Reading substitutions in a minibinder against a Fusibacter acetyltransferase

The starting design is an 83-residue minibinder that rests its third and fourth helices against ribosomal-protein-S5p-alanine acetyltransferase from Fusibacter. Nothing here is measured experimentally; structures and binding effects alike are computational predictions.

Target sequence: MIFIENEHIKCRATLSADLEFVKTAEGDAENSRFVSQWTVSQHLAAIGDEDQMHITIEDSKTGKKVGYMLVAGLKNNNNNIELRRIVITDKGHGYGRQAFILMKQYIFDELKAHRLWLDVKTYNERGRHLYKSEGFVEEGIMRESTFYNGQYDSMVIMSILEHEYREFVHML

Starting binder: MTIEEKIDKEMRKIVKKEIQALIEFIESLMKKDERIGKNEDVQHLLKALKILKKDRKMMAEQMLELYIELKEEFIKAIEKLFQ

Predicted starting complex, target first:
């Protein structure tokens, strides 16, 4: 199933056959600082979960897989949807920003979210800057809420509300 | 259908039987021991095996490789639970 696409990228449902790519993408040294390694069972369970979307990002012109995303909260009774993970393997070509923008549109326009939220490590300056430039607001910090590579990291919680998304799109 | 496609289809049936056998084994263990049934890793593994079994596009070799990984995950989950 194709969720959303344009002339540059396609965001489609991940297939079980994509899991070799997904594992390689999240295991890359640059990505492993920001995302935990999931097992095959965790990825497959997410593909079959009605509350989650497991998303493969492709270049529309070449068909090359360039990243993946995880979205959760599809069955949330408060219409709060989480962008749980975004991983890009072909960096420096704007795939991450384009996929984020398209999926933000899909989440508000098709999934009818009220609130789209995420967390991001405090030191992930690139991610925080991207999300702020896309209209997200920092809500607070979960102090030392994750453990990775022998240390505790803090997470910034960020969100955008439906009316803020509509105003953001209107200003463009 | 080519001979290669016919062989792959038959090989997938064999792999799917192995997947089903593991599913039934896990389910029987979950009924016998509440700790196994409540373990989140075991629950994820069971769901993943059922999804893998339903796949219709994957080559038999790839399906076998994923099944072996899931079986190893299950063994580790049980070892951790019962140390």
């Amino acid at each position: 199933m194709i969720f959303i696409e344009n002339e540059h990228i396609k965001c489609r449902a991940t297939l079980s056959a994509d899991l070799e790519f997904v594992k390689t993408a999240e295991g890359d040294a640059e990505n492993s600082r920001f995302v935990s390694q999931w097992t095959v069972s965790q990825h497959l369970a997410a593909i079959g979960d009605e509350d989650q979307m497991h998303i493969t990002i492709e270049d529309s012109k070449t068909g090359k897989k360039v990243g993946y995303m995880l979205v959760a909260g599809l069955k949330n009774n408060n219409n709060n949807i989480e962008l749980r993970r975004i991983v890009i393997t072909d960096k420096g070509h704007g795939y991450g920003r384009q996929a984020f923008i398209l999926m933000k549109q899909y989440i508000f326009d098709e999934l009818k979210a009220h609130r789209l939220w995420l967390d991001v490590k405090t030191y992930n300056e690139r991610g925080r800057h991207l999300y702020k430039s896309e209209g997200f607001v920092e809500e607070g910090i979960m102090r030392e809420s994750t453990f990775y590579n022998g240390q505790y990291d803090s997470m910034v919680i960020m969100s955008i509300l439906e009316h803020e998304y509509r105003e953001f799109v209107h200003m463009l | 259908m080519t001979i290669e496609e016919k062989i792959d289809k038959e090989m997938r049936k064999i792999v799917k039987k192995e997947i089903q056998a593991l599913i039934e084994f896990i389910e029987s263990l979950m009924k016998k021991d509440e700790r196994i049934g409540k373990n989140e890793d075991v629950q994820h593994l069971l769901k993943a095996l059922k999804i893998l079994k339903k796949d219709r596009k994957m080559m038999a070799e790839q399906m076998l490789e994923l099944y072996i990984e899931l079986k190893e995950e299950f063994i580790k989950a049980i070892e951790k639970l019962f140390q």

On helix 3, binder L45, K47, A48 and I51 lie along the stretch from target S41 to D49, while loop residue M58 touches target S16. On helix 4, Q62 hydrogen-bonds to the backbone of target A17, L66 and L70 meet target V40, E69 forms a salt bridge with target K23, and E73 hydrogen-bonds to target T39, V40 and S41.

Each step makes substitutions in the best binder so far, called the reference, and is compared with it. Residues belong to the binder unless marked as the target's.

1. Q: Could K47D, A48L and M58F weaken the interaction with the target? A: Yes, they likely weaken it. In the reference, K47 touches target A45 and D49, A48 meets target S41 and L44, and M58 meets target S16. The variant cannot be placed reliably, so charge repulsion at 47 and crowding at 48 are only possibilities. The start remains the reference.

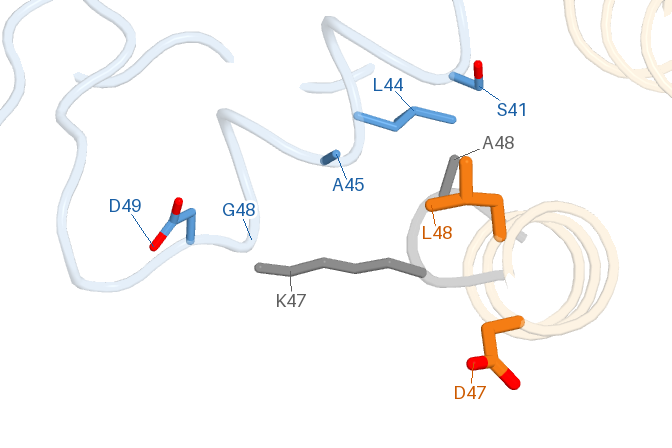
A48L and K47D near target S41, L44, A45 and D49, with old side chains gray, new ones orange and target residues blue. These views use one predicted model apiece and draw its polar contacts as dashes; the description keeps to bonds found in a majority of the models.

2. Q: Are D55N and E69I expected to increase affinity for the target? A: Yes, a large increase is expected. D55 only grazes target S16, whereas N55 hydrogen-bonds to the backbone of target G48 and touches target E50. Position 69 trades its salt bridge and its contact with target V40 for nonpolar packing against target L44. The binder shifts, bringing H44 to target Q42 and releasing K47. Shedding two negative charges may suit this partly acidic, partly hydrophobic surface, though neither substitution is tested alone. Both carry forward.

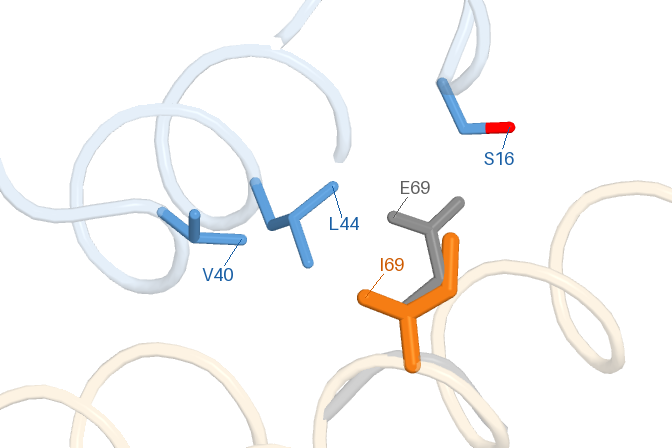
E69I near target S16, V40 and L44, with the old binder laid onto the new pose.

3. Q: For M58P, in which direction does predicted binding move, if at all? A: Sharply downward. M58 now rests against target I47, and with proline no dependable arrangement emerges. Losing the long nonpolar side chain, restricting the loop backbone, or both could be responsible. Methionine stays.

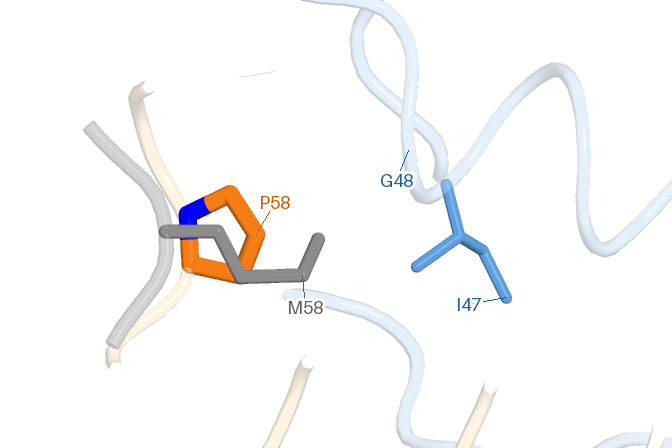
M58P near target I47 and G48, with the variant laid onto the reference pose.

4. Q: Are N55K, E65Q and L70H predicted to strengthen or weaken binding? A: To weaken it greatly. In the reference, N55 hydrogen-bonds to target G48, E65 hydrogen-bonds to target S16, and L70 lies against target S41 and L44. The variant's placement is uncertain. Polar histidine may suit the leucine's site poorly, but the blame cannot be divided. The reference stands.

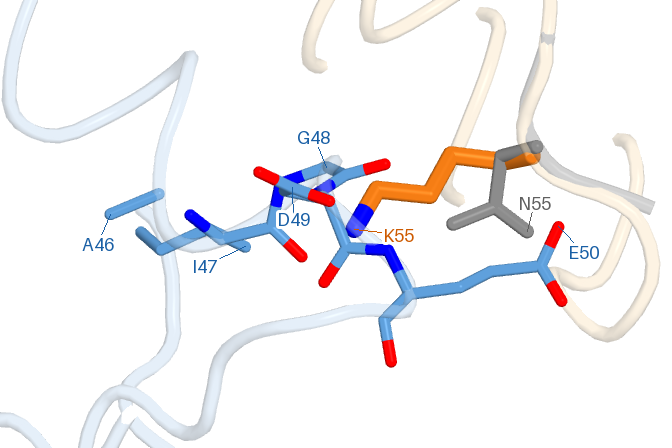
N55K near target G48, D49 and E50, overlaid on the reference pose.

5. Q: Is the interaction likely to be reinforced by H44Y and K54I? A: No, it is likely undermined. Y44 keeps histidine's contact with target Q42 and adds target S41, while either residue at 54 scarcely reaches target E50. These contacts do not explain the decline, and the pair is dropped.

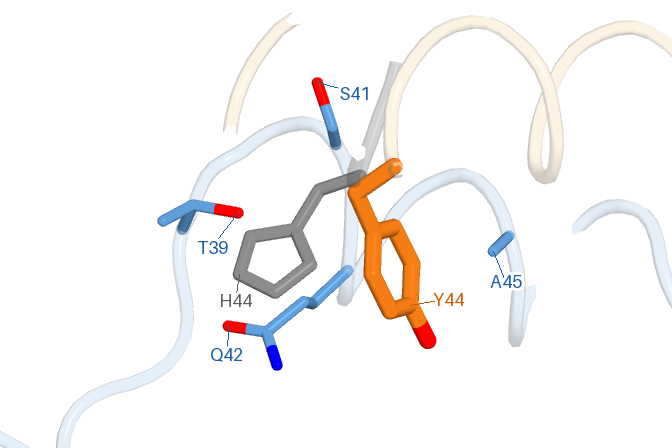
H44Y beside target T39, S41 and Q42.

6. Q: Could H44S and I51T weaken the interaction? A: Yes, they likely do. S44 exchanges packing against target Q42 for a hydrogen bond to target S41, and T51 keeps target D49 but loses target A45. The smaller side chains may cover too little surface. Neither is kept.

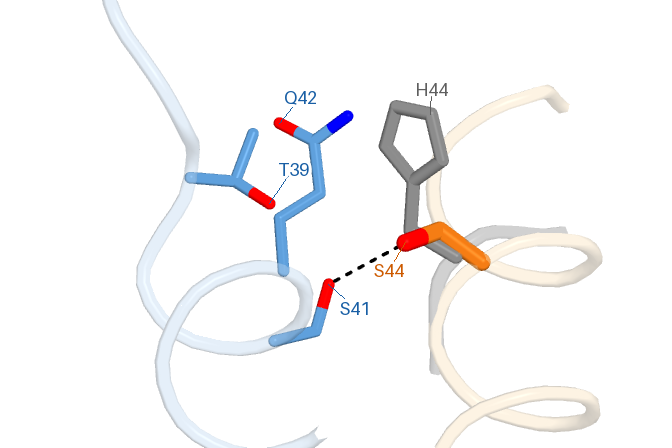
H44S beside target T39, S41 and Q42.

7. Q: Is E73I expected to increase affinity? A: Yes, an increase is expected. Both side chains touch target V40 from helix 4, but isoleucine plausibly makes a better neighbor for valine than a charged group that prefers water. H44 also gains a hydrogen bond to target T39. This variant becomes the reference.

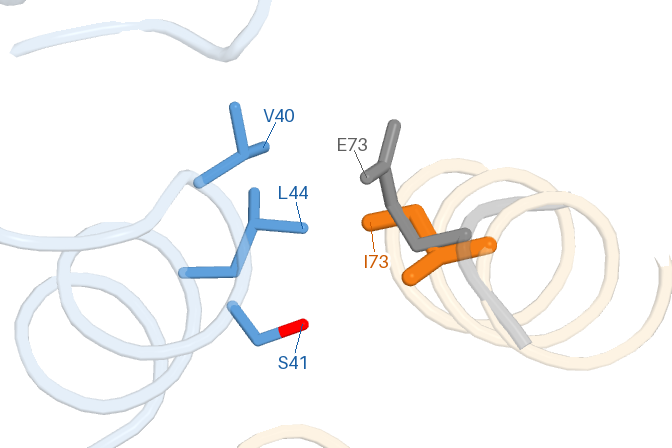
E73I near target V40, S41 and L44.

8. Q: With L45T, M59R and L66I, which way does predicted binding move, if at all? A: Upward: it improves. T45 turns a marginal contact with target S41 into a hydrogen bond. I66 keeps target L44 but loses target I47, and position 59 has no lasting contact either way. Elsewhere, E40 reaches target T39 and I51 leaves target A45. The gain belongs to the group, and all three carry forward.

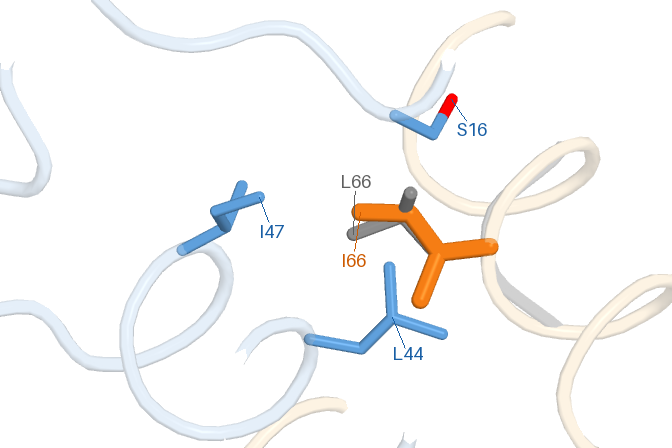
L66I near target S16, L44 and I47.

9. Q: Is K71S predicted to strengthen or weaken binding? A: Neither; predicted binding stays about the same. Although position 71 lies on helix 4, neither lysine nor serine steadily engages the target, which probably explains the tolerance. The reference keeps K71.

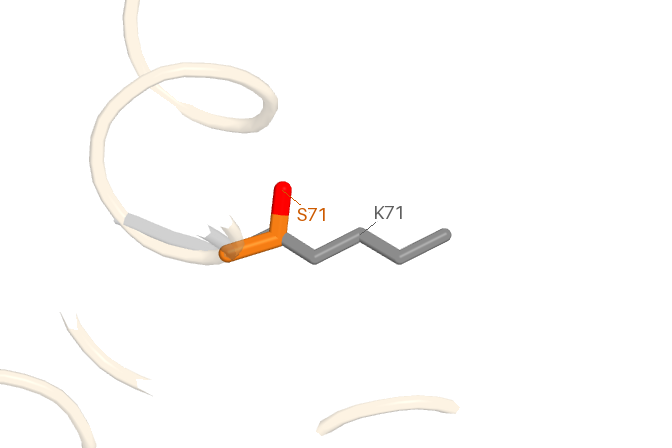
K71S, with no target residue close enough to draw.

10. Q: Is the interaction likely to be reinforced by R59K? A: No, it is likely left as is. The substitution preserves a positive charge at a loop position where neither side chain holds a target contact. R59 remains.

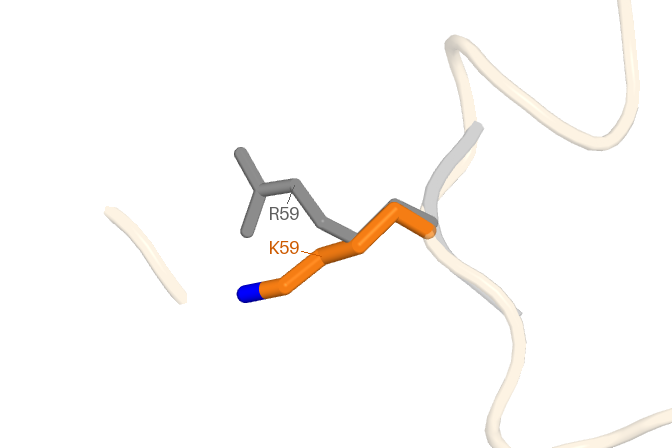
R59K, with no target residue near enough to show.

11. Q: Could D41N, R56N and M58F weaken the interaction? A: Yes, weakening is likely. N56 retains a backbone hydrogen bond to target E50 but loses arginine's salt bridge to it. That loss may outweigh relief from the like charge of target K75, the reach of F58 beyond target I47 to G48, and new contacts between K57 and target E50. Position 41 stays peripheral. No single cause is isolated, and the reference holds.

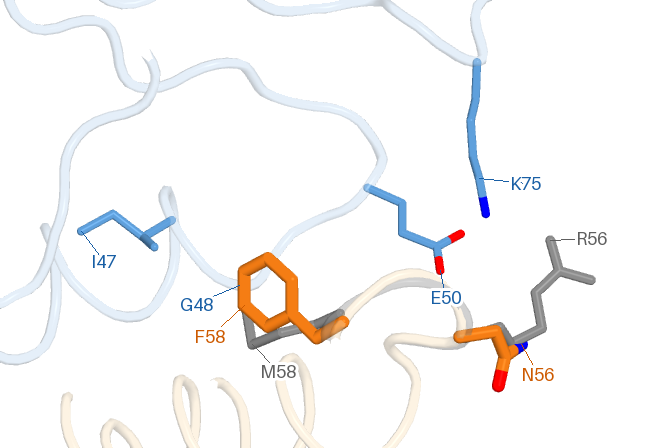
M58F and R56N near target I47, G48, E50 and K75.

12. Q: Are Q62R, Y67A and I73E expected to increase affinity? A: No; a large decrease is expected. Position 73 loses target V40, position 62 loses its faint contacts, and E40 leaves target T39. Restoring glutamate reverses step 7 and probably contributes. Neither residue at 67 steadily touches the target, though tyrosine might support the binder's fold. None is kept.

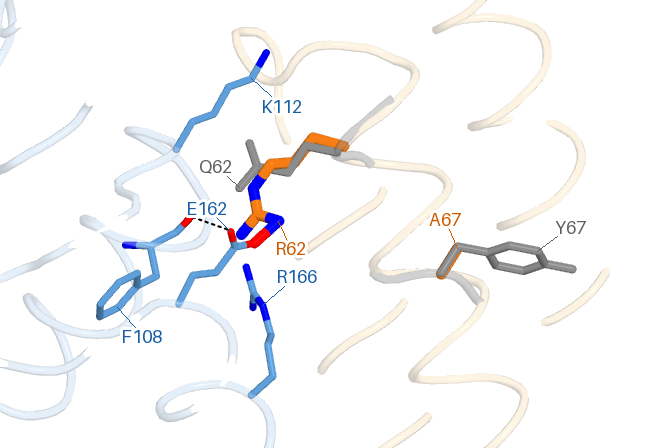
Q62R and Y67A with target F108, K112, E162 and R166, the old binder laid onto the new pose.

13. Q: For K57H, I69L and L70K, what is the direction of any predicted change in binding? A: Steeply downward. In the reference, I69 and L70 both cover target L44, while K57 just brushes target E50. The variant has no trustworthy placement. A charge at 70 is a reasonable suspect, echoing step 4, but that position never changes alone. The reference stands.

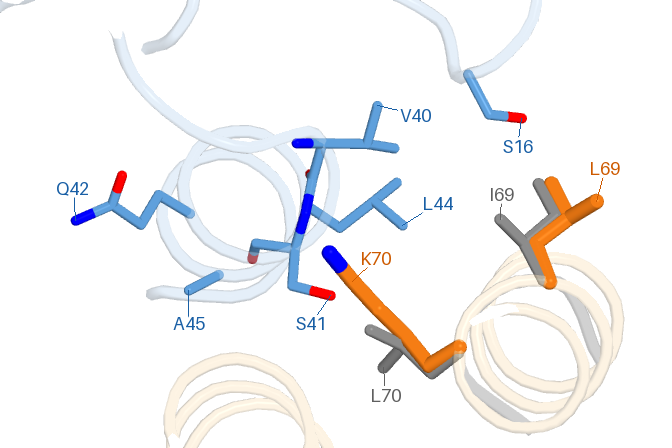
L70K and I69L near target V40, S41 and L44, overlaid on the reference pose.

14. Q: Is N55G predicted to strengthen or weaken binding? A: To weaken it. Glycine gives up the hydrogen bond to target G48 and most contact with target E50. R56 forms bonds to the backbone of target I47 and G48 while losing its backbone bond to target E50, and M58 leaves target I47. Asparagine appears to organize the loop, and it stays.

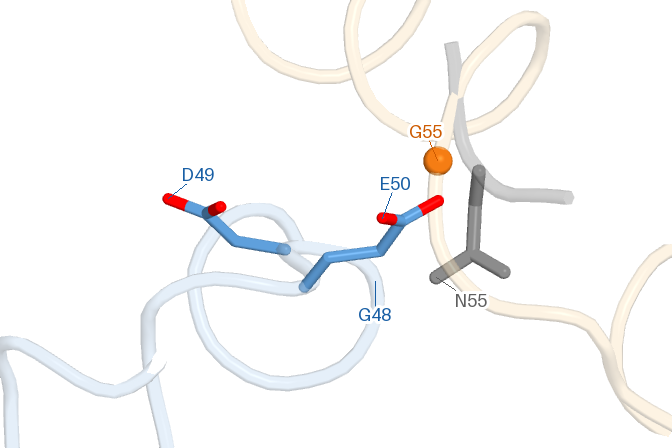
N55G beside target G48, D49 and E50.

15. Q: Is the interaction likely to be reinforced by R56K and I66L? A: No, it is likely much the same. K56 keeps the backbone bond to target E50 without the salt bridge or the nearness to target K75. L66 touches target I47 as well as L44, and K57 settles against target E50. The effects may be small or may cancel. The reference is unchanged.

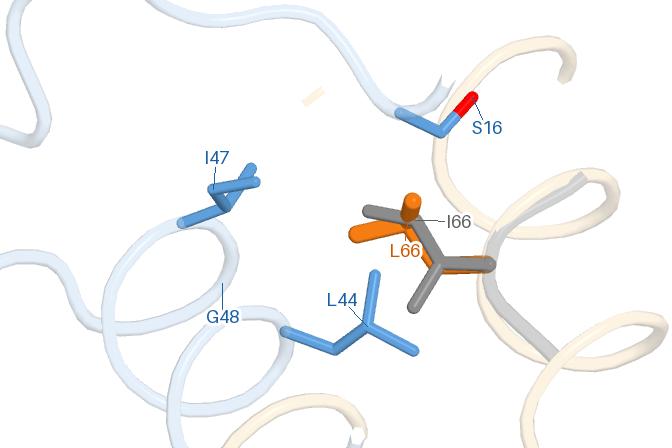
I66L near target S16, L44 and I47.

16. Q: Could T45V weaken the interaction? A: Unlikely; it should stay similar. Valine has threonine's shape without its hydroxyl, so the hydrogen bond to target S41 disappears, and E40 also leaves target T39. That bond therefore seems a poor explanation for the gain in step 8. T45 is retained.

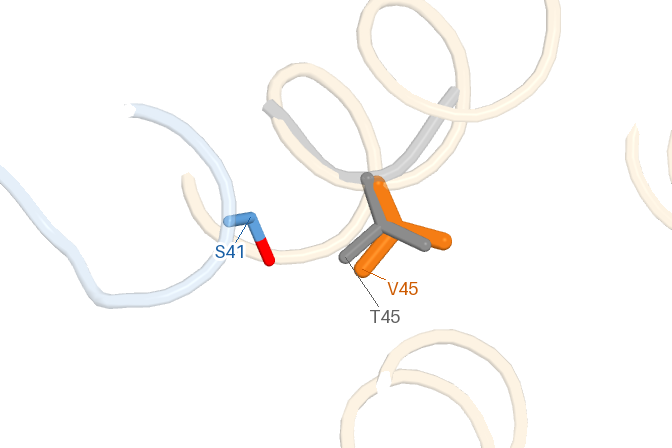
T45V beside target S41.

17. Q: Are K57Y and I66M expected to increase affinity? A: No; little change is expected. Y57 lies more fully against target E50 than lysine does, M66 extends from target L44 to I47, and I51 regains target A45. The added contacts bring no evident benefit, so the reference stays.

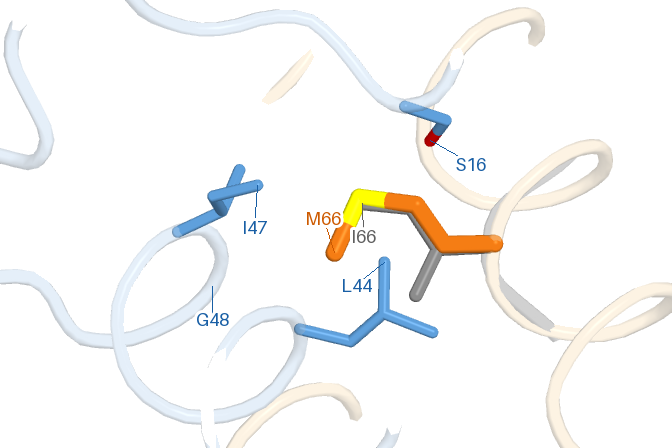
I66M near target S16, L44 and I47.

The best design overall comes from step 8. It carries L45T, D55N, M59R, L66I, E69I and E73I, has a confidently modelled interface, and is predicted to bind far better than the start.

Final binder: MTIEEKIDKEMRKIVKKEIQALIEFIESLMKKDERIGKNEDVQHTLKALKILKKNRKMRAEQMLEIYIILKEIFIKAIEKLFQ

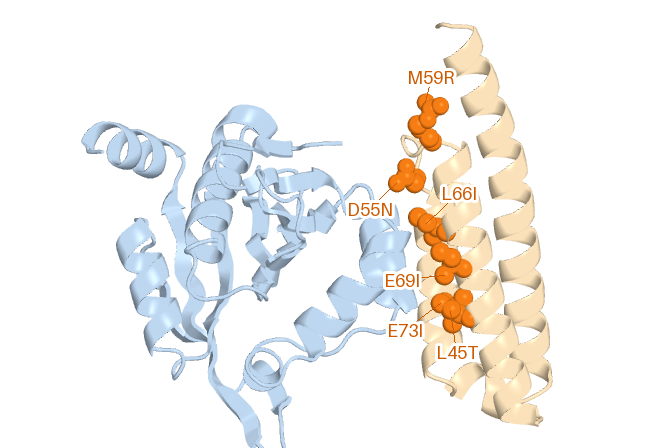
The final complex, with the target pale blue, the binder pale orange and side chains that differ from the start as orange spheres.

The predictions favor a hydrophobic face on helix 4, with I66, I69 and L70 against target L44 and I73 against target V40. In the loop, they favor neutral N55 bonding to the backbone of target G48, M58 against target I47, and probably arginine or lysine at 56 near target E50. On helix 3, H44 and I51 are worth keeping, though that evidence comes from combined substitutions.

There is latitude for threonine or valine at 45, for leucine or methionine at 66 in the combinations tried, and for the substitutions tested at 59 and 71. The predictions disfavor proline at 58, glycine at 55 and glutamate at 73. Less directly, they argue against charge at 55 or 69, polar residues at 70 and bulk at 48.